The target is a universal stress protein from an Acidimicrobiia bacterium.

Target sequence: MEGDAVATIVVGYTDTLEGEAALARAMDEAKLRGAHLEVVHSHKEGRGIDADEILHYNEVMANIDRRLDEAEIDHATHDYIQGQAPAEDIVACARITGAELIVIGLRNRTKTGKYLMGSVAQDVMLNAPCSVLAVRPADVPA

Starting minibinder: MRQEFDIELDGFTITIIIDEDDKIKIISDLGVDIVIPMSKKLFTEILEKIKKNPKYSKELIKLVQKIIDLLDEYIEENQ

All structures and outcomes here were computed with a structural model and remain unverified by experiment.

## Mutant 1: L42Y/K49R

L42Y/K49R scored far below the starting design. On the binder's first helix, L42 had rested against target I49 and I54, while K49 formed a salt bridge with target D52. The mutant could not be placed reliably. Arginine keeps the charge, so tyrosine's bulk seemed the likelier problem.

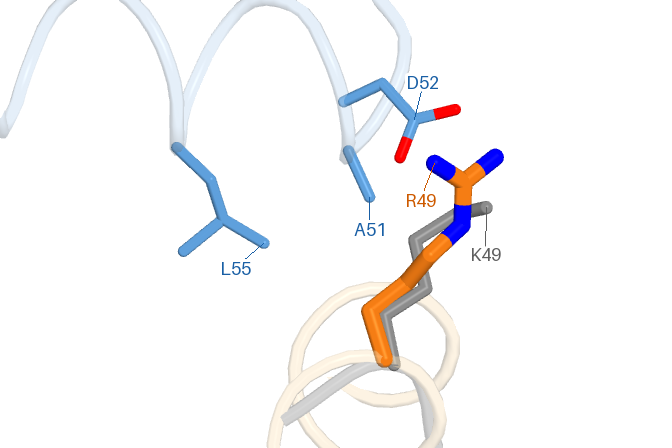
K49R overlaid on the earlier pose near target A51, D52 and L55, with the old side chain gray, the new orange and target residues blue. The close-ups each come from a single predicted structure, whose polar contacts are dashed; the description keeps to bonds found in a majority of the models.

## Mutant 2: L30P/Y56F

L30P/Y56F was predicted to be neutral and was not kept. Binder loop residue 30 lost only a glancing contact with target D65. F56 lay against target L55 as the tyrosine had, suggesting that the ring sufficed for this packing.

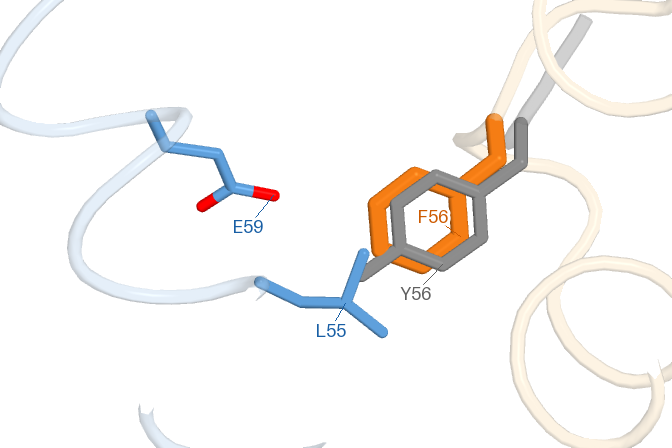
Y56F beside target L55 and E59.

## Mutant 3: I46Q/Y56A

I46Q/Y56A came out far behind in the prediction, with no dependable binding mode. Binder I46 had covered target A51 and I54, and Y56 had covered target L55. Making one polar and truncating the other probably stripped hydrophobic packing from this target helix.

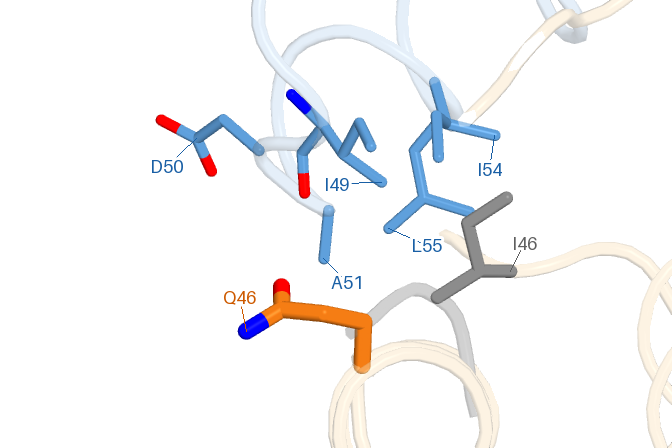
I46Q near target A51, I54 and L55.

## Mutant 4: P37A/K55I

With P37A/K55I, predicted binding was much weaker and the pose uncertain. P37, on the binder's fourth strand, had nestled against target I49, I81 and Q82. Loop residue K55 had made a salt bridge with target E59, which isoleucine cannot do. Either loss could have mattered.

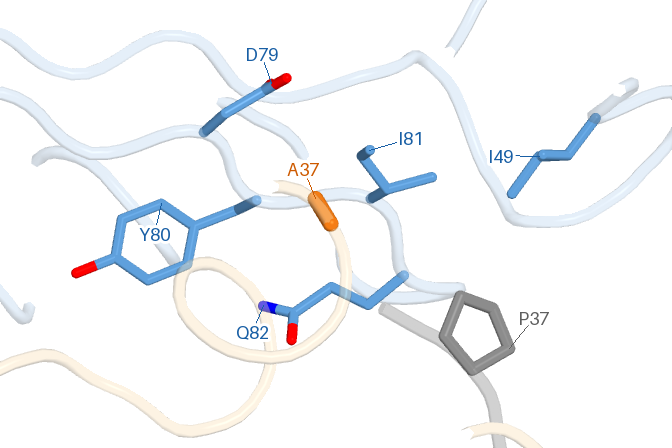
P37A overlaid on the earlier pose near target I49, I81 and Q82.

## Mutant 5: K23I/I34A

K23I/I34A scored below the incumbent, still the starting design. Both binder strand positions were peripheral: residue 23 grazed target Q82 before and after, and residue 34 grazed target D79. Binder V32 and P37 lost some packing, but the edited residues' own contacts explained little.

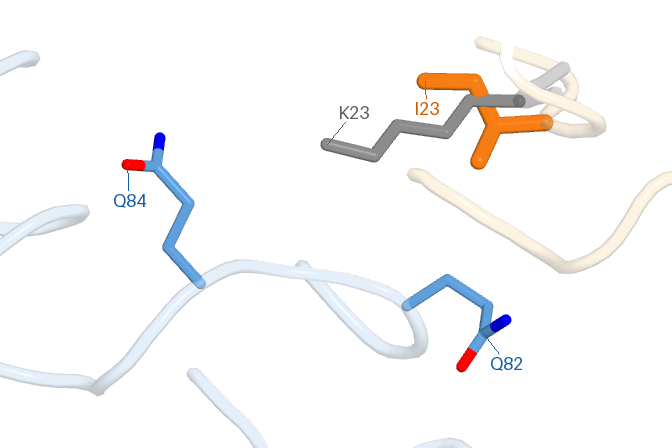
K23I near target Q82 and Q84.

## Mutant 6: D22G/V32N

D22G/V32N came out ahead in the prediction and became the incumbent. Binder V32, on the strand paired with the target's sheet, had leaned on target M61, T77 and H78. N32 instead hydrogen-bonded to target D65 and to T77's side chain and backbone, and neighboring D33 gained a hydrogen bond to target H78. An amide, which both donates and accepts hydrogen bonds, plausibly suited this polar spot. Residue 22 made no lasting contact, though an indirect contribution remained possible.

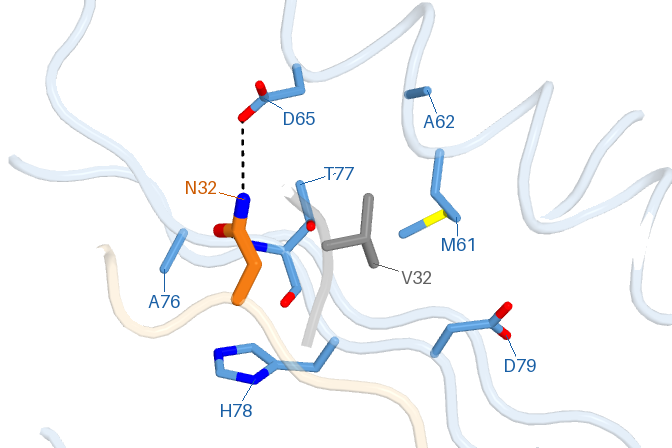
V32N among target M61, D65, T77 and H78.

## Mutant 7: I34A/E45D

I34A/E45D was predicted to be beneficial and was carried forward. Alanine reduced binder residue 34's packing against target D79 to a light touch, while helix residue 45 still only brushed target A51. These contacts did not explain the gain. I34A had also appeared in the unfavorable mutant 5, so its partner edit or background evidently mattered.

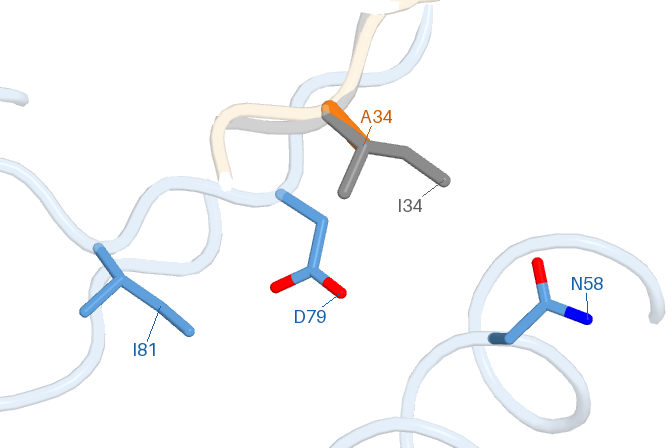
I34A near target N58, D79 and I81.

## Mutant 8: N32H/K55D

Predicted binding was weaker for N32H/K55D. Binder H32 still hydrogen-bonded to target D65 and T77 but lacked asparagine's bond to the T77 backbone. D55 gave up the salt bridge to target E59, which it would be expected to repel, and binder Y56 lost its hydrogen bond to that glutamate.

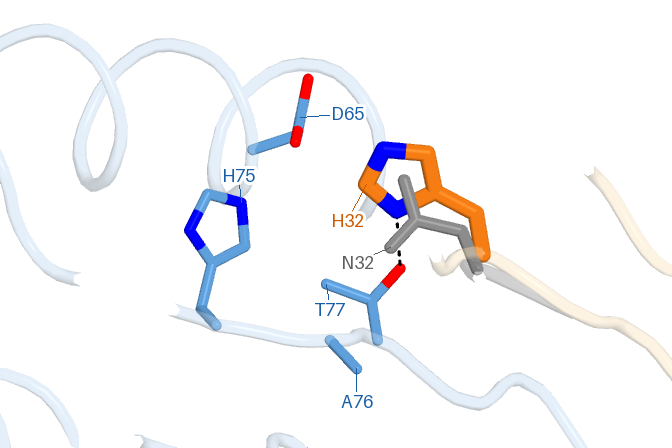
N32H beside target D65 and T77.

## Mutant 9: G31Y/V35F

G31Y/V35F scored far below the incumbent, with no convincing pose. Binder G31 had skimmed target A76, T77 and H78. V35 had made backbone hydrogen bonds to target D79 and I81 while resting against Y80 and Q82. The new rings may have crowded the paired strands apart.

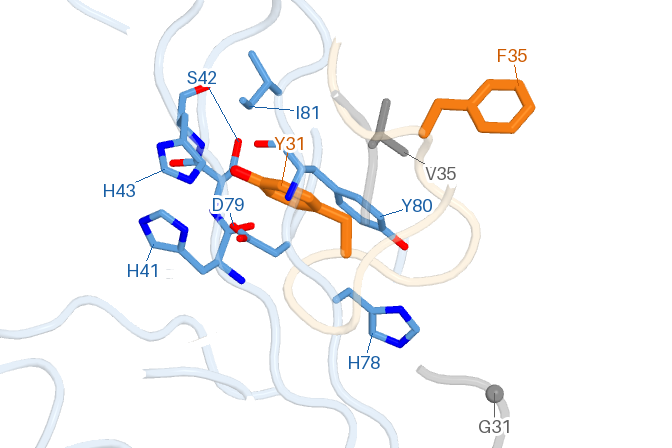
G31Y/V35F overlaid on the earlier pose near target H78, D79, Y80 and I81.

## Mutant 10: D33L/K55R

D33L/K55R was predicted to be deleterious. Binder L33 preserved the backbone pairing with target T77 and D79 but lost aspartate's hydrogen bonds to H78 and Y80. Since R55 maintained the salt bridge with target E59, those lost bonds were the more obvious suspect.

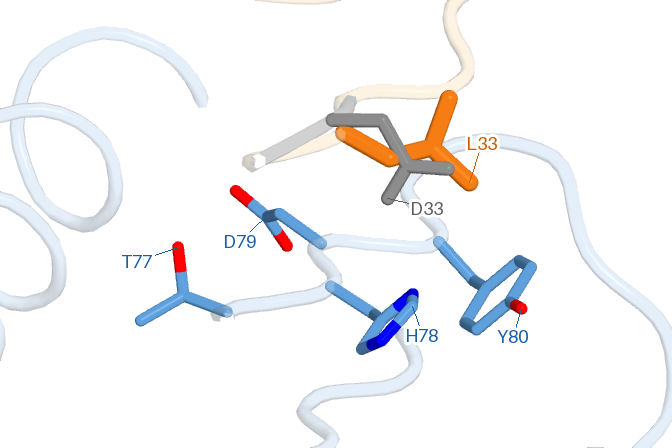
D33L beside target T77, H78, D79 and Y80.

## Mutant 11: V35I/Y56H

V35I/Y56H fell far behind in the prediction, and the model could not settle on a complex. Isoleucine enlarged binder residue 35, beside target Y80 and Q82, by just one carbon. Histidine, shorter and more polar than tyrosine, may have served poorly at binder position 56, which had packed against target L55 and hydrogen-bonded to E59.

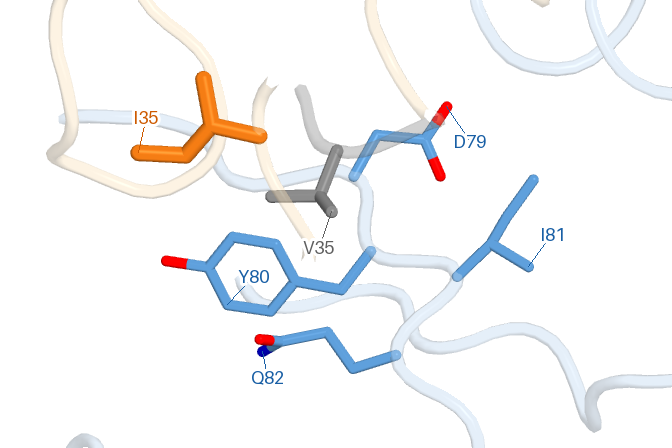
V35I overlaid on the earlier pose near target Y80, I81 and Q82.

## Mutant 12: L30K/I50V

L30K/I50V scored above the incumbent and replaced it. Binder L30 had made no persistent contact, whereas K30 reached from its loop to form salt bridges with target D65 and D69. V50 retained isoleucine's packing against target L55. Charge complementarity with the acidic helix was the likeliest explanation, although the lysine was not tested alone.

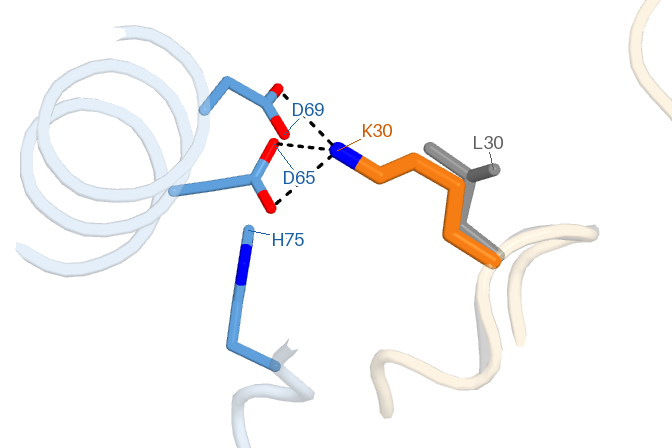
L30K near target D65, D69 and H75.

## Mutant 13: D33T/L71V

D33T/L71V left predicted binding about the same, and the incumbent stayed. Binder T33 packed less against the target but kept the backbone pairing and the hydrogen bond to target H78, suggesting that a small polar group sufficed. Residue 71, on the binder's second helix, had no regular target contact.

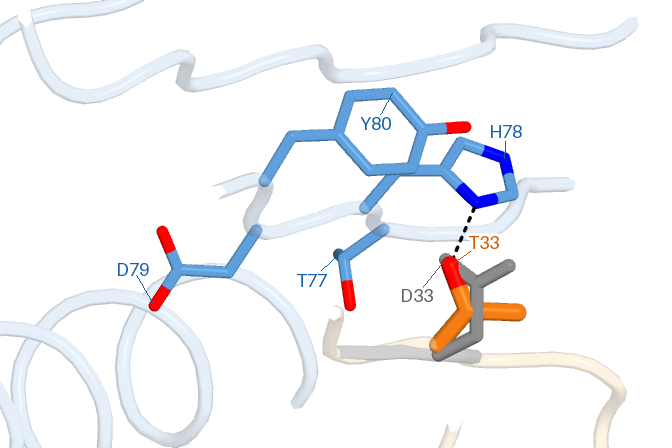
D33T beside target T77, H78, D79 and Y80.

## Mutant 14: D33F/A34I

D33F/A34I came out behind in the prediction. Binder F33 lay against target H78 and Y80, and the restored I34 against target D79 and I81. As with leucine at 33, however, the hydrogen bond to H78 disappeared, and the added packing apparently did not compensate.

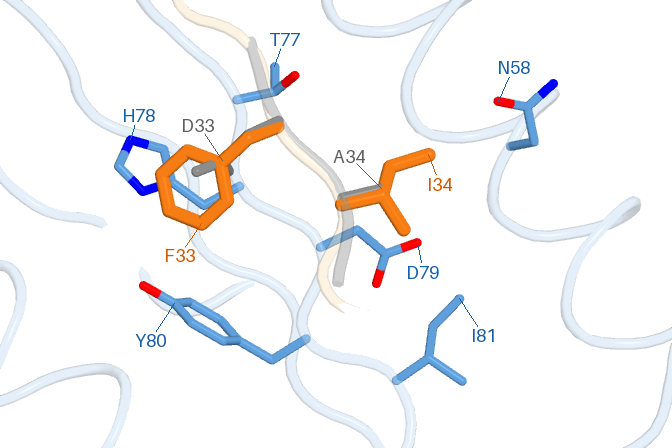
D33F/A34I near target H78, D79, Y80 and I81.

## Mutant 15: G31L/Y56V

Predicted binding was far weaker with G31L/Y56V, which had no trustworthy pose. Leucine added bulk where binder G31 approached the target strand, and valine removed the ring and hydroxyl that had met target L55 and E59. Both edits echoed earlier setbacks at these positions, so neither could be singled out.

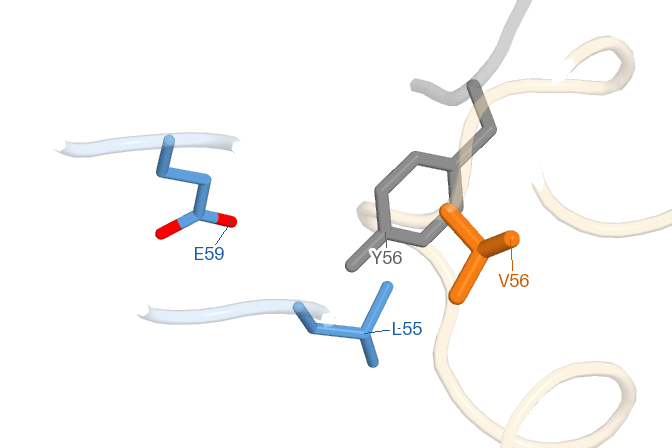
Y56V near target L55 and E59.

## Mutant 16: P37H/K55R

P37H/K55R was predicted to be strongly deleterious and left the binder's placement unresolved. Binder P37 had sat against target I81. R55 had preserved the bridge to target E59 in mutant 10, so suspicion fell on replacing the compact, rigid proline.

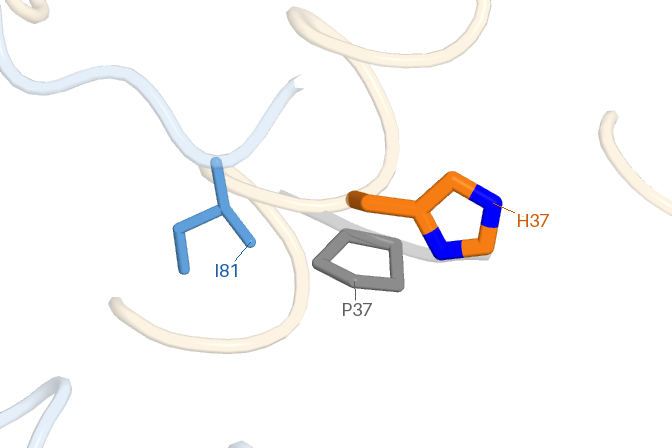
P37H overlaid on the earlier pose beside target I81.

## Mutant 17: N32D/A34G

N32D/A34G scored far below the incumbent and yielded no reliable complex. Aspartate at binder position 32 swapped a hydrogen-bond donor for a negative charge beside target D65, probably causing repulsion. A34 had only grazed target D79, but glycine may have loosened the pairing strand.

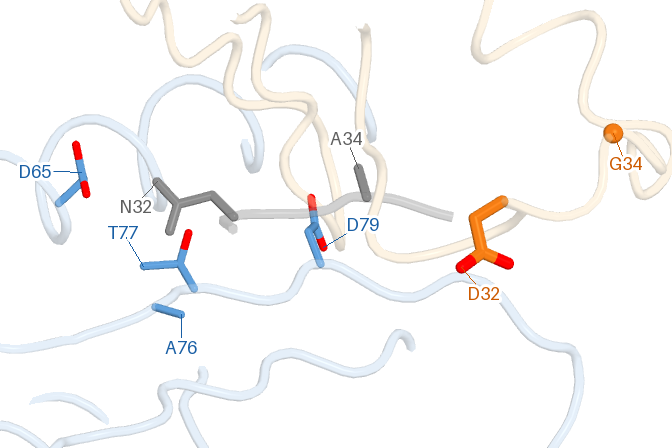
N32D/A34G overlaid on the earlier pose near target D65, T77 and D79.

## Mutant 18: N32H/L42I

N32H/L42I came out behind in the prediction. Binder H32 again lacked the bond to target T77's backbone, and K30 lost its bridges to target D65 and D69. L42 had packed against target D50 and I54, whereas I42, branched nearer the backbone, made only fleeting contacts. Either edit could have contributed.

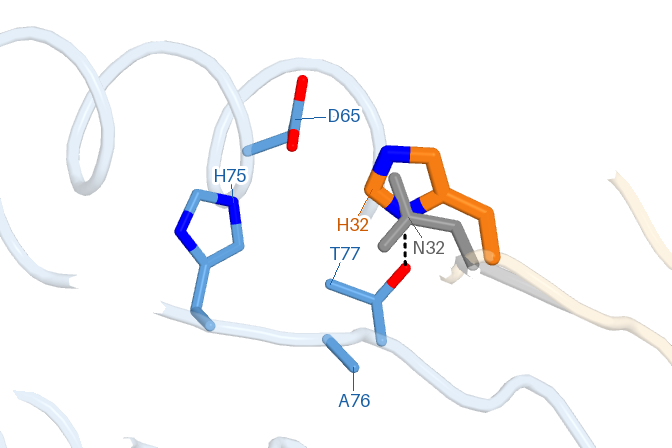
N32H near target D65, H75 and T77.

## What the target wants

The best design was mutant 12, carrying D22G/L30K/V32N/I34A/E45D/I50V. It scored far above the start, with a confidently predicted interface.

Final sequence: MRQEFDIELDGFTITIIIDEDGKIKIISDKGNDAVIPMSKKLFTDILEKVKKNPKYSKELIKLVQKIIDLLDEYIEENQ

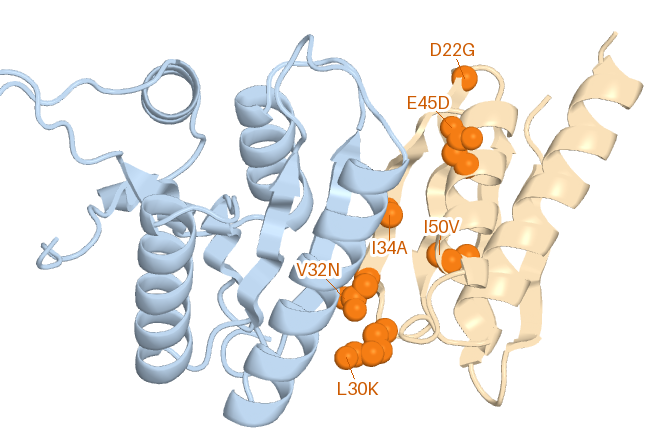
The final complex, with the target pale blue, the binder pale orange and side chains differing from the start as orange spheres.

The predictions favored a binder strand whose residues 33 and 35 paired through their backbones with target T77, D79 and I81. Along it, they preferred glycine at 31, asparagine at 32 for target D65 and T77, aspartate or threonine at 33 for target H78, valine at 35 and proline at 37 against target I81.

They also favored hydrophobic cover for target A51, I54 and L55, supplied by binder I36, L42, I46, V50 and a tyrosine or phenylalanine at 56. Lysines met the surrounding acids: binder K30 reached target D65 and D69, K49 reached D52, and K55 reached E59.

Because edits came in pairs, individual preferences remained inferences. The pattern argued against extra bulk at binder positions 31 and 35, histidine at 32, hydrophobic residues at 33, acids facing target D65 or E59, replacing P37, and thinning the hydrophobic cover at 42, 46 or 56.